# Shaping a minibinder against a Massilia DUF2059 protein

The starting design is a 72-residue minibinder that lays two helices against a mostly helical site on its target, a DUF2059 domain-containing protein from Massilia.

Target sequence: MCALAWSAAALAQAPAAGTPAIAQSAQSAQHLQHVRELLTVMKYREHLVARLQQTANAMPQAVLQAQTLRINGNTKLTQEQKKAELAIAVNDSQKNVQAGQRMLSDPKLVDDIMERVVPMYARQFTPAEIDELLVFYKSPAALKLQGLLPQLTQEVNLVIQDEVKERLASVIPKDARRK

Starting design: SRALAPMMFIVALTVRQFGNGPPDVRAVVPELQKAYVELGADDDLTDEELLEKFMEAVDRFQEKIREIIKRQ

A model of the two together, with the target as the first chain:
Amino acid sequence: MCALAWSAAALAQAPAAGTPAIAQSAQSAQHLQHVRELLTVMKYREHLVARLQQTANAMPQAVLQAQTLRINGNTKLTQEQKKAELAIAVNDSQKNVQAGQRMLSDPKLVDDIMERVVPMYARQFTPAEIDELLVFYKSPAALKLQGLLPQLTQEVNLVIQDEVKERLASVIPKDARRK
Amino acid sequence: SRALAPMMFIVALTVRQFGNGPPDVRAVVPELQKAYVELGADDDLTDEELLEKFMEAVDRFQEKIREIIKRQ
Repeated sequence: MCALAWSAAALAQAPAAGTPAIAQSAQSAQHLQHVRELLTVMKYREHLVARLQQTANAMPQAVLQAQTLRINGNTKLTQEQKKAELAIAVNDSQKNVQAGQRMLSDPKLVDDIMERVVPMYARQFTPAEIDELLVFYKSPAALKLQGLLPQLTQEVNLVIQDEVKERLASVIPKDARRK
Repeated sequence: SRALAPMMFIVALTVRQFGNGPPDVRAVVPELQKAYVELGADDDLTDEELLEKFMEAVDRFQEKIREIIKRQ
């Protein structure tokens, strides 16, 4: 399993485990503190910051697509009116997009999200399960894997390229390649 | 309309967050997009009414996503 399968971002997006929250013990001060420690060892906050930054970087294009959808879907407008309205909307939206990007990059937003993530994990896992995860994530093997994942990702990317190159070479007929 | 800016940002964020998710999650995104298009074409609502109706559509979208998550 690569780091993406076990990363804080993958865990944040995958589990709604379906098991009812562990009653009042899931919210005890000690249980919550251990959850905070687990999220720290997993570098959860750092992965969340990176995810929000990727989202912020994509927002100009995503907003353009939303405005195109809205304006092209307005049946009261002619095609020439749609073209003019889109140009106005793109120009008018630039400051709002930049404000949204600043909001997504605000450390206070990240901190507020983290305060809601902590009880989410506390509801899904028992204290014993959190301790098991802590032992794993603090282990030398887990720390080694986490440190190697960027390198292994690039090495796997090269393997992917090699396998794709072989398959693409066999898709092109020899007669076409000789031209 | 001053309501269009927060509406467009929320739609753009929604598509990015859920548009490449599992099939049942992806299928809910067009419902919010439709509300955005219809409200954006409505000339009769005030800015406050537009934003209020759009936030209700966001709430319904979120409820459907929570229902899907609960079934997993």

Binder helix 1 lies across target residues including M59, A62, V63, Q67 and N96. Helix 2 runs past the target's A66, L69, R70 and G73, and the binder's loop residue D43 forms a salt bridge with target K76.

All structures and binding effects here are computed, not measured. Each mutant is built on and compared with the reference, the best design so far, and substitutions always refer to the binder.

## The end of helix 2 and the middle of helix 1

Q: Binder A41 rests against target N74, and its backbone hydrogen-bonds to target K76. What does A41E do?

A: Predicted affinity falls, and the model finds no reliable pose. Glutamate might seem a good partner for the lysine, but this close approach probably leaves little room for it.

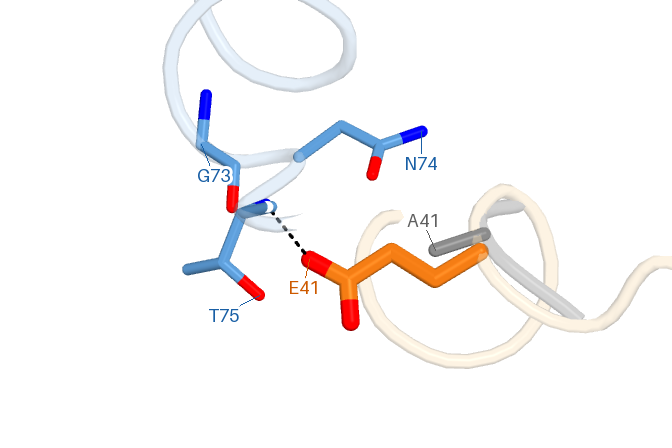
A41E beside target G73, N74 and T75, with the old side chain gray, the new one orange and target residues blue. These views use one predicted model apiece and draw its polar contacts as dashes; a bond that most other predictions lack is treated as absent in the text.

Q: Binder A12 packs against target A62 and V63. How does A12E fare?

A: It is less likely to bind, by the model, and its placement is uncertain. A larger, charged side chain probably fits poorly against this nonpolar patch.

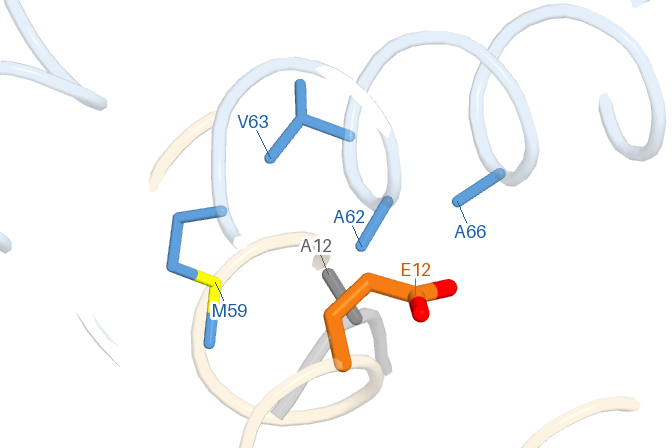
A12E with target M59, A62, V63 and A66.

Q: What about A12G, which removes the methyl group facing target A62 and V63?

A: This mutant ranks lower, with no trustworthy pose. The methyl likely supplies useful packing, and glycine also tends to weaken helices.

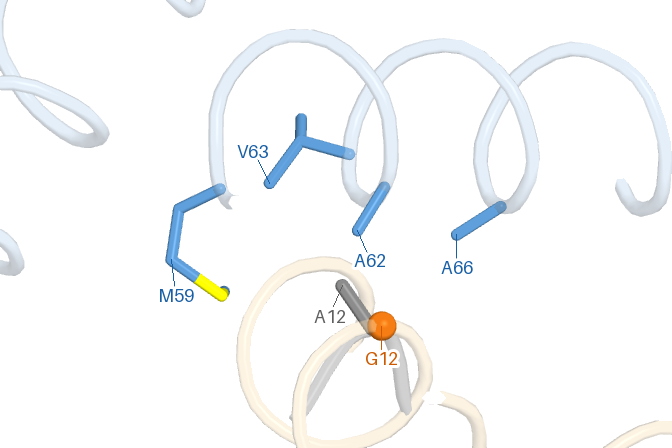
A12G laid onto the earlier design's pose, with target M59, A62, V63 and A66.

Q: Binder R16 hydrogen-bonds to the backbone of target Q54 and packs against T55 and A58. What follows from R16V?

A: Predicted affinity rises, and this mutant becomes the reference. V16 gives up the hydrogen bond but keeps both packing partners, while binder A12 now reaches target M59. A compact nonpolar side chain may let the helix settle more snugly.

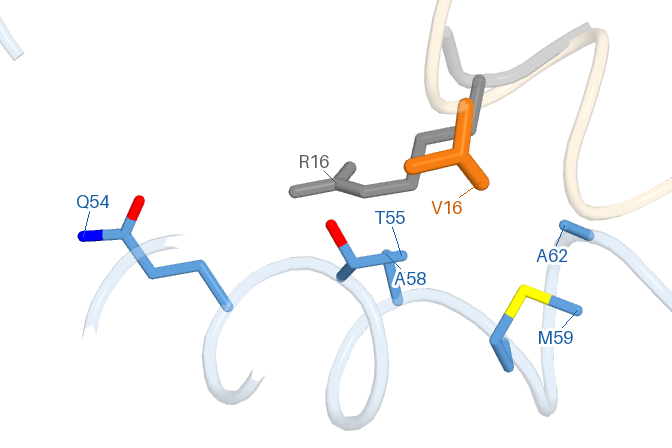
R16V with target Q54, T55, A58, M59 and A62.

Q: Binder A12 now touches target M59, A62 and V63. What is the effect of A12Y?

A: It is predicted to be strongly deleterious, and no dependable pose emerges. Taken with the glutamate and glycine results, this suggests a space sized for a methyl group.

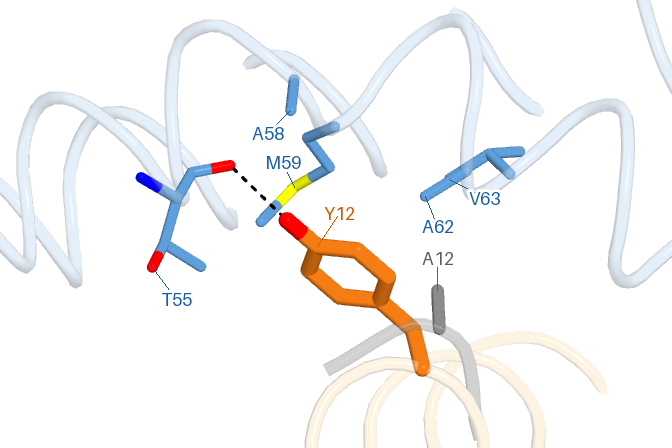
A12Y with target T55, A58, M59, A62 and V63.

Q: Binder V11 only grazes target A66 in the reference. How does V11G compare?

A: It ranks far lower and cannot be placed with confidence. So light a contact does not explain the loss, though glycine may destabilize helix 1.

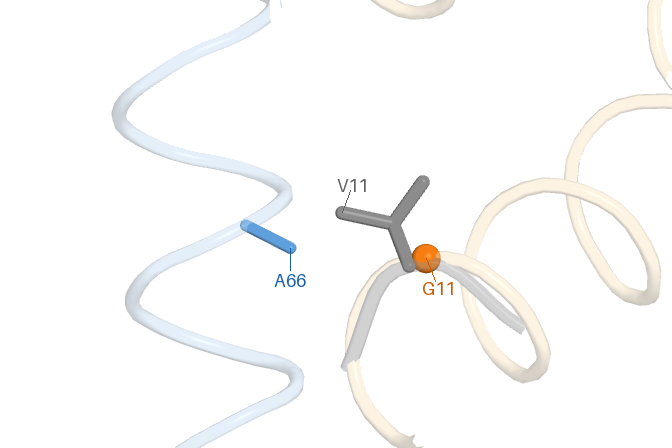
V11G next to target A66.

## The periphery and the early turns of helix 1

Q: Neither T14 nor P30 of the binder keeps steady contact with the target. What happens with T14I and P30R together?

A: The mutant is more likely to bind, by the model, and both substitutions are carried forward. Neither new residue makes a lasting target contact, so contacts do not explain the gain. Both generally suit helices better than the residues they replace, but neither can be credited alone.

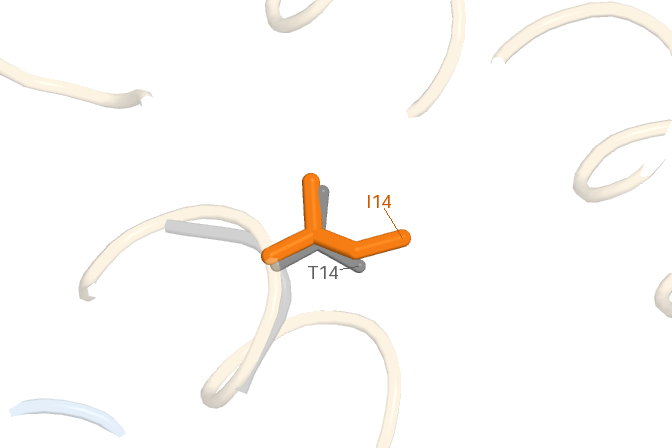
T14I, with no target residue near enough to be drawn.

Q: Binder A41 still meets target N74 and, through its backbone, K76. What does A41Y do?

A: Predicted affinity falls sharply, leaving no credible pose. As with glutamate, the likely problem is too much side chain where the backbone comes close to the target's loop.

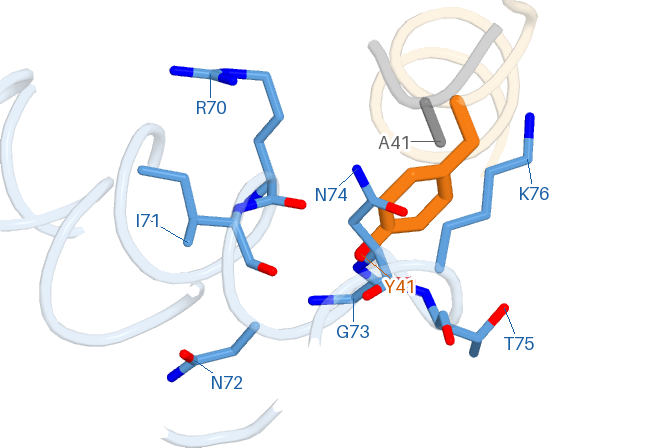
A41Y laid onto the earlier design's pose, with target residues R70 through K76.

Q: Binder F9 packs against target M59, G100 and M103. How does F9V fare?

A: It ranks lower. V9 merely brushes target M59 and N96, and binder Y36 loses its hydrogen bond to target R70. Valine seems too short to fill the space that the ring occupies beside the target's glycine.

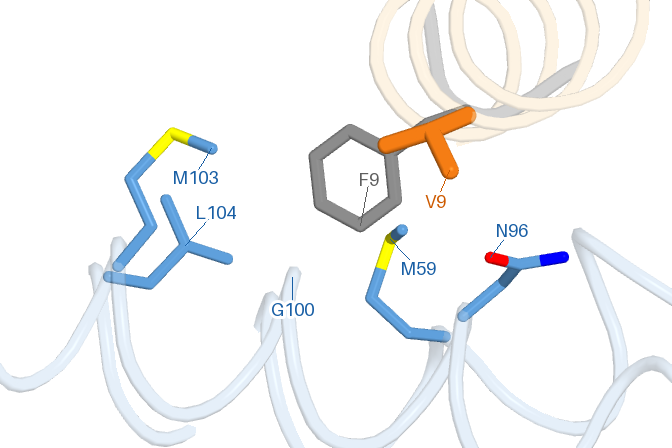
F9V with target M59, N96, G100, M103 and L104.

Q: Binder M8 lies against target V63, Q67 and S93. What comes of M8D?

A: Predicted affinity rises sharply, making this the new reference. D8 packs against and hydrogen-bonds to target Q67, and forms a salt bridge with R70. These polar partners probably suit a carboxylate better than methionine.

Other contacts shift too. Binder A5 packs against target S93 and N96, F9 trades target M103 for V97, and A12 and V16 lose touch with target M59 and A58, respectively.

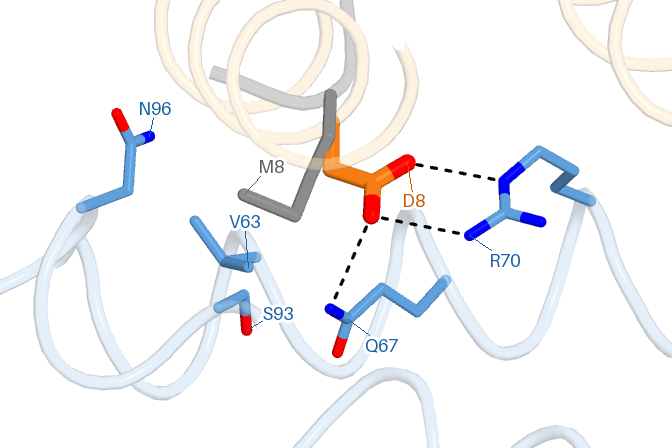
M8D with target V63, Q67, R70, S93 and N96.

Q: Binder P6 makes only glancing contact with target N96. What does P6K change?

A: It is predicted to be neutral, so the reference stays. K6 finds no steady partner, and binder A5 stops packing against target N96. Position 6 appears to contribute little to the interface.

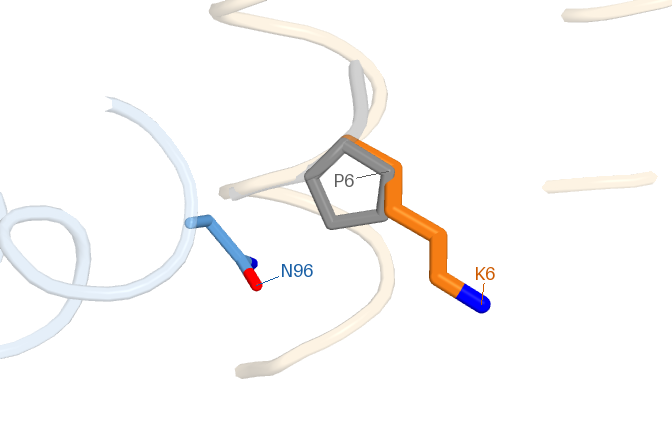
P6K near target N96.

## The face of helix 2 and its neighbours on helix 1

Q: Binder V37 sits against target L69 and G73. What is the result of V37W?

A: The mutant is less likely to bind, by the model. W37 touches target L69 and R70 but not G73. Binder Q33 loses target L69, and Y36 loses a hydrogen bond that the reference makes to the backbone of target A66. The bulky ring may push helix 2 out of position.

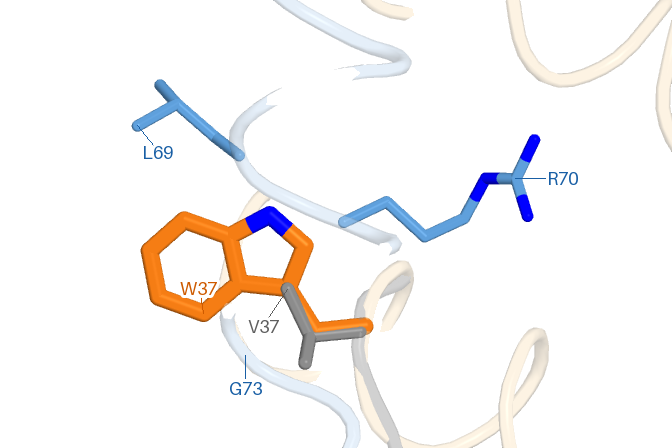
V37W with target L69, R70 and G73.

Q: And V37F, in place of that same valine against target L69 and G73?

A: Predicted affinity falls. F37 also shifts to target L69 and R70, while binder Q33 and A41 lose their packing against target L69 and N74, respectively. Both rings seem too large for the close approach that valine allows.

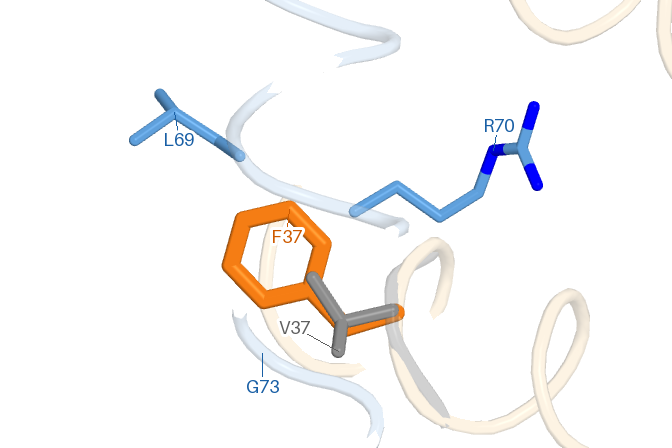
V37F with target L69, R70 and G73.

Q: Binder A12 packs against target A62 and V63, and A41 meets target N74 and K76. How do A12I and A41L fare together?

A: The pair is predicted to be strongly deleterious, with no convincing pose. Crowding would fit the earlier results at both positions, but the two effects cannot be separated.

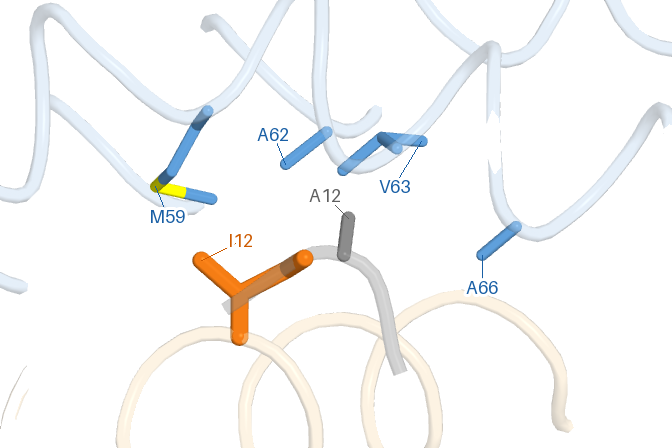
A12I with target M59, A62, V63 and A66.

Q: Binder D8 pairs with target Q67 and R70, while V37 touches target L69 and G73. What do D8E and V37Y do together?

A: This mutant ranks far lower. E8 keeps the hydrogen bond and salt bridge and adds packing against target V63. Y37 touches only target R70, and binder A41 loses target N74. The other rings tried at position 37 make tyrosine a plausible cause, but glutamate is not tested alone and may contribute.

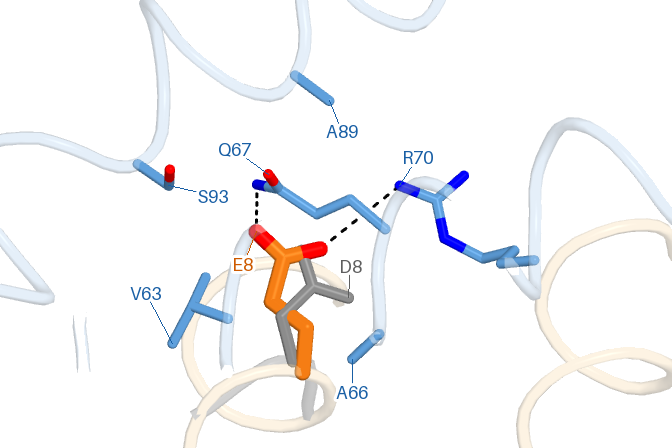
D8E, with the old binder laid onto the new pose, among target V63, A66, Q67, R70, A89 and S93.

Q: Binder P6 skims target N96, and V28 has no steady target contact. What follows from P6I with V28T?

A: Predicted affinity is essentially unchanged, and neither substitution is kept. Neither new residue holds a target contact. Binder F9 regains target M103 and V16 regains A58, while A5 loses its packing against target S93 and N96 and F9 loses V97. These shifts may roughly cancel.

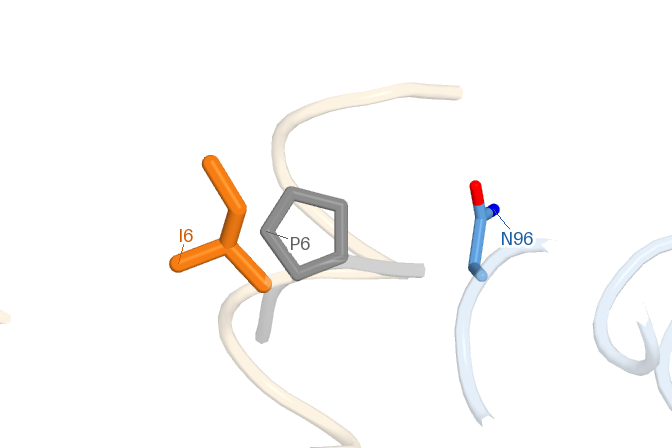
P6I near target N96.

## The whole interface

The best design carries M8D, T14I, R16V and P30R. It ranks far higher than the starting design, and its interface is predicted with confidence.

Final design: SRALAPMDFIVALIVVQFGNGPPDVRAVVRELQKAYVELGADDDLTDEELLEKFMEAVDRFQEKIREIIKRQ

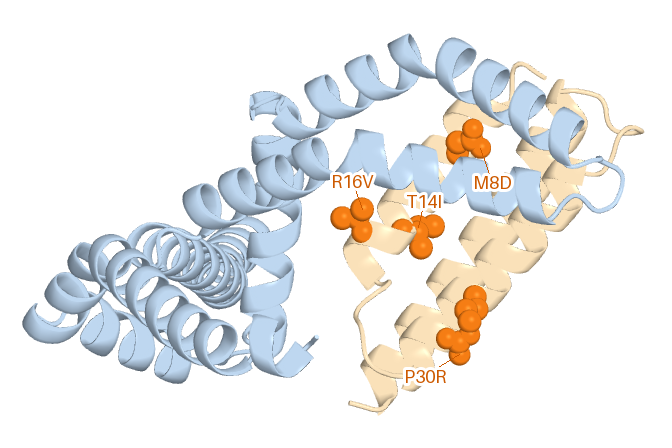
The final complex, with the target pale blue, the binder pale orange and the side chains that differ from the start as orange spheres.

On binder helix 1, the predictions favor aspartate at position 8 to engage target Q67 and R70, and a large hydrophobic ring at 9 against target M59, V97 and G100. Position 12 needs alanine against target A62 and V63, and compact valine is preferred to arginine at 16, beside target T55. Binder L4, A5 and L13 add packing against target R70, S93 and N96, and M59, respectively, though they are never varied.

On helix 2, the predictions favor valine at 37 against target L69 and G73, and alanine at 41 beside the target's N74 and K76. Binder Q33 packs against target L69, Y36 hydrogen-bonds to target A66 and R70, and D43 pairs with target K76, all likewise unvaried. Away from the contacts, I14 and R30 are favored as a pair, while position 6 appears tolerant.

The changes to avoid, by the model, are larger side chains at 12 or 41, aromatic rings at 37, shrinking F9 to valine, and glycine at 11 or 12.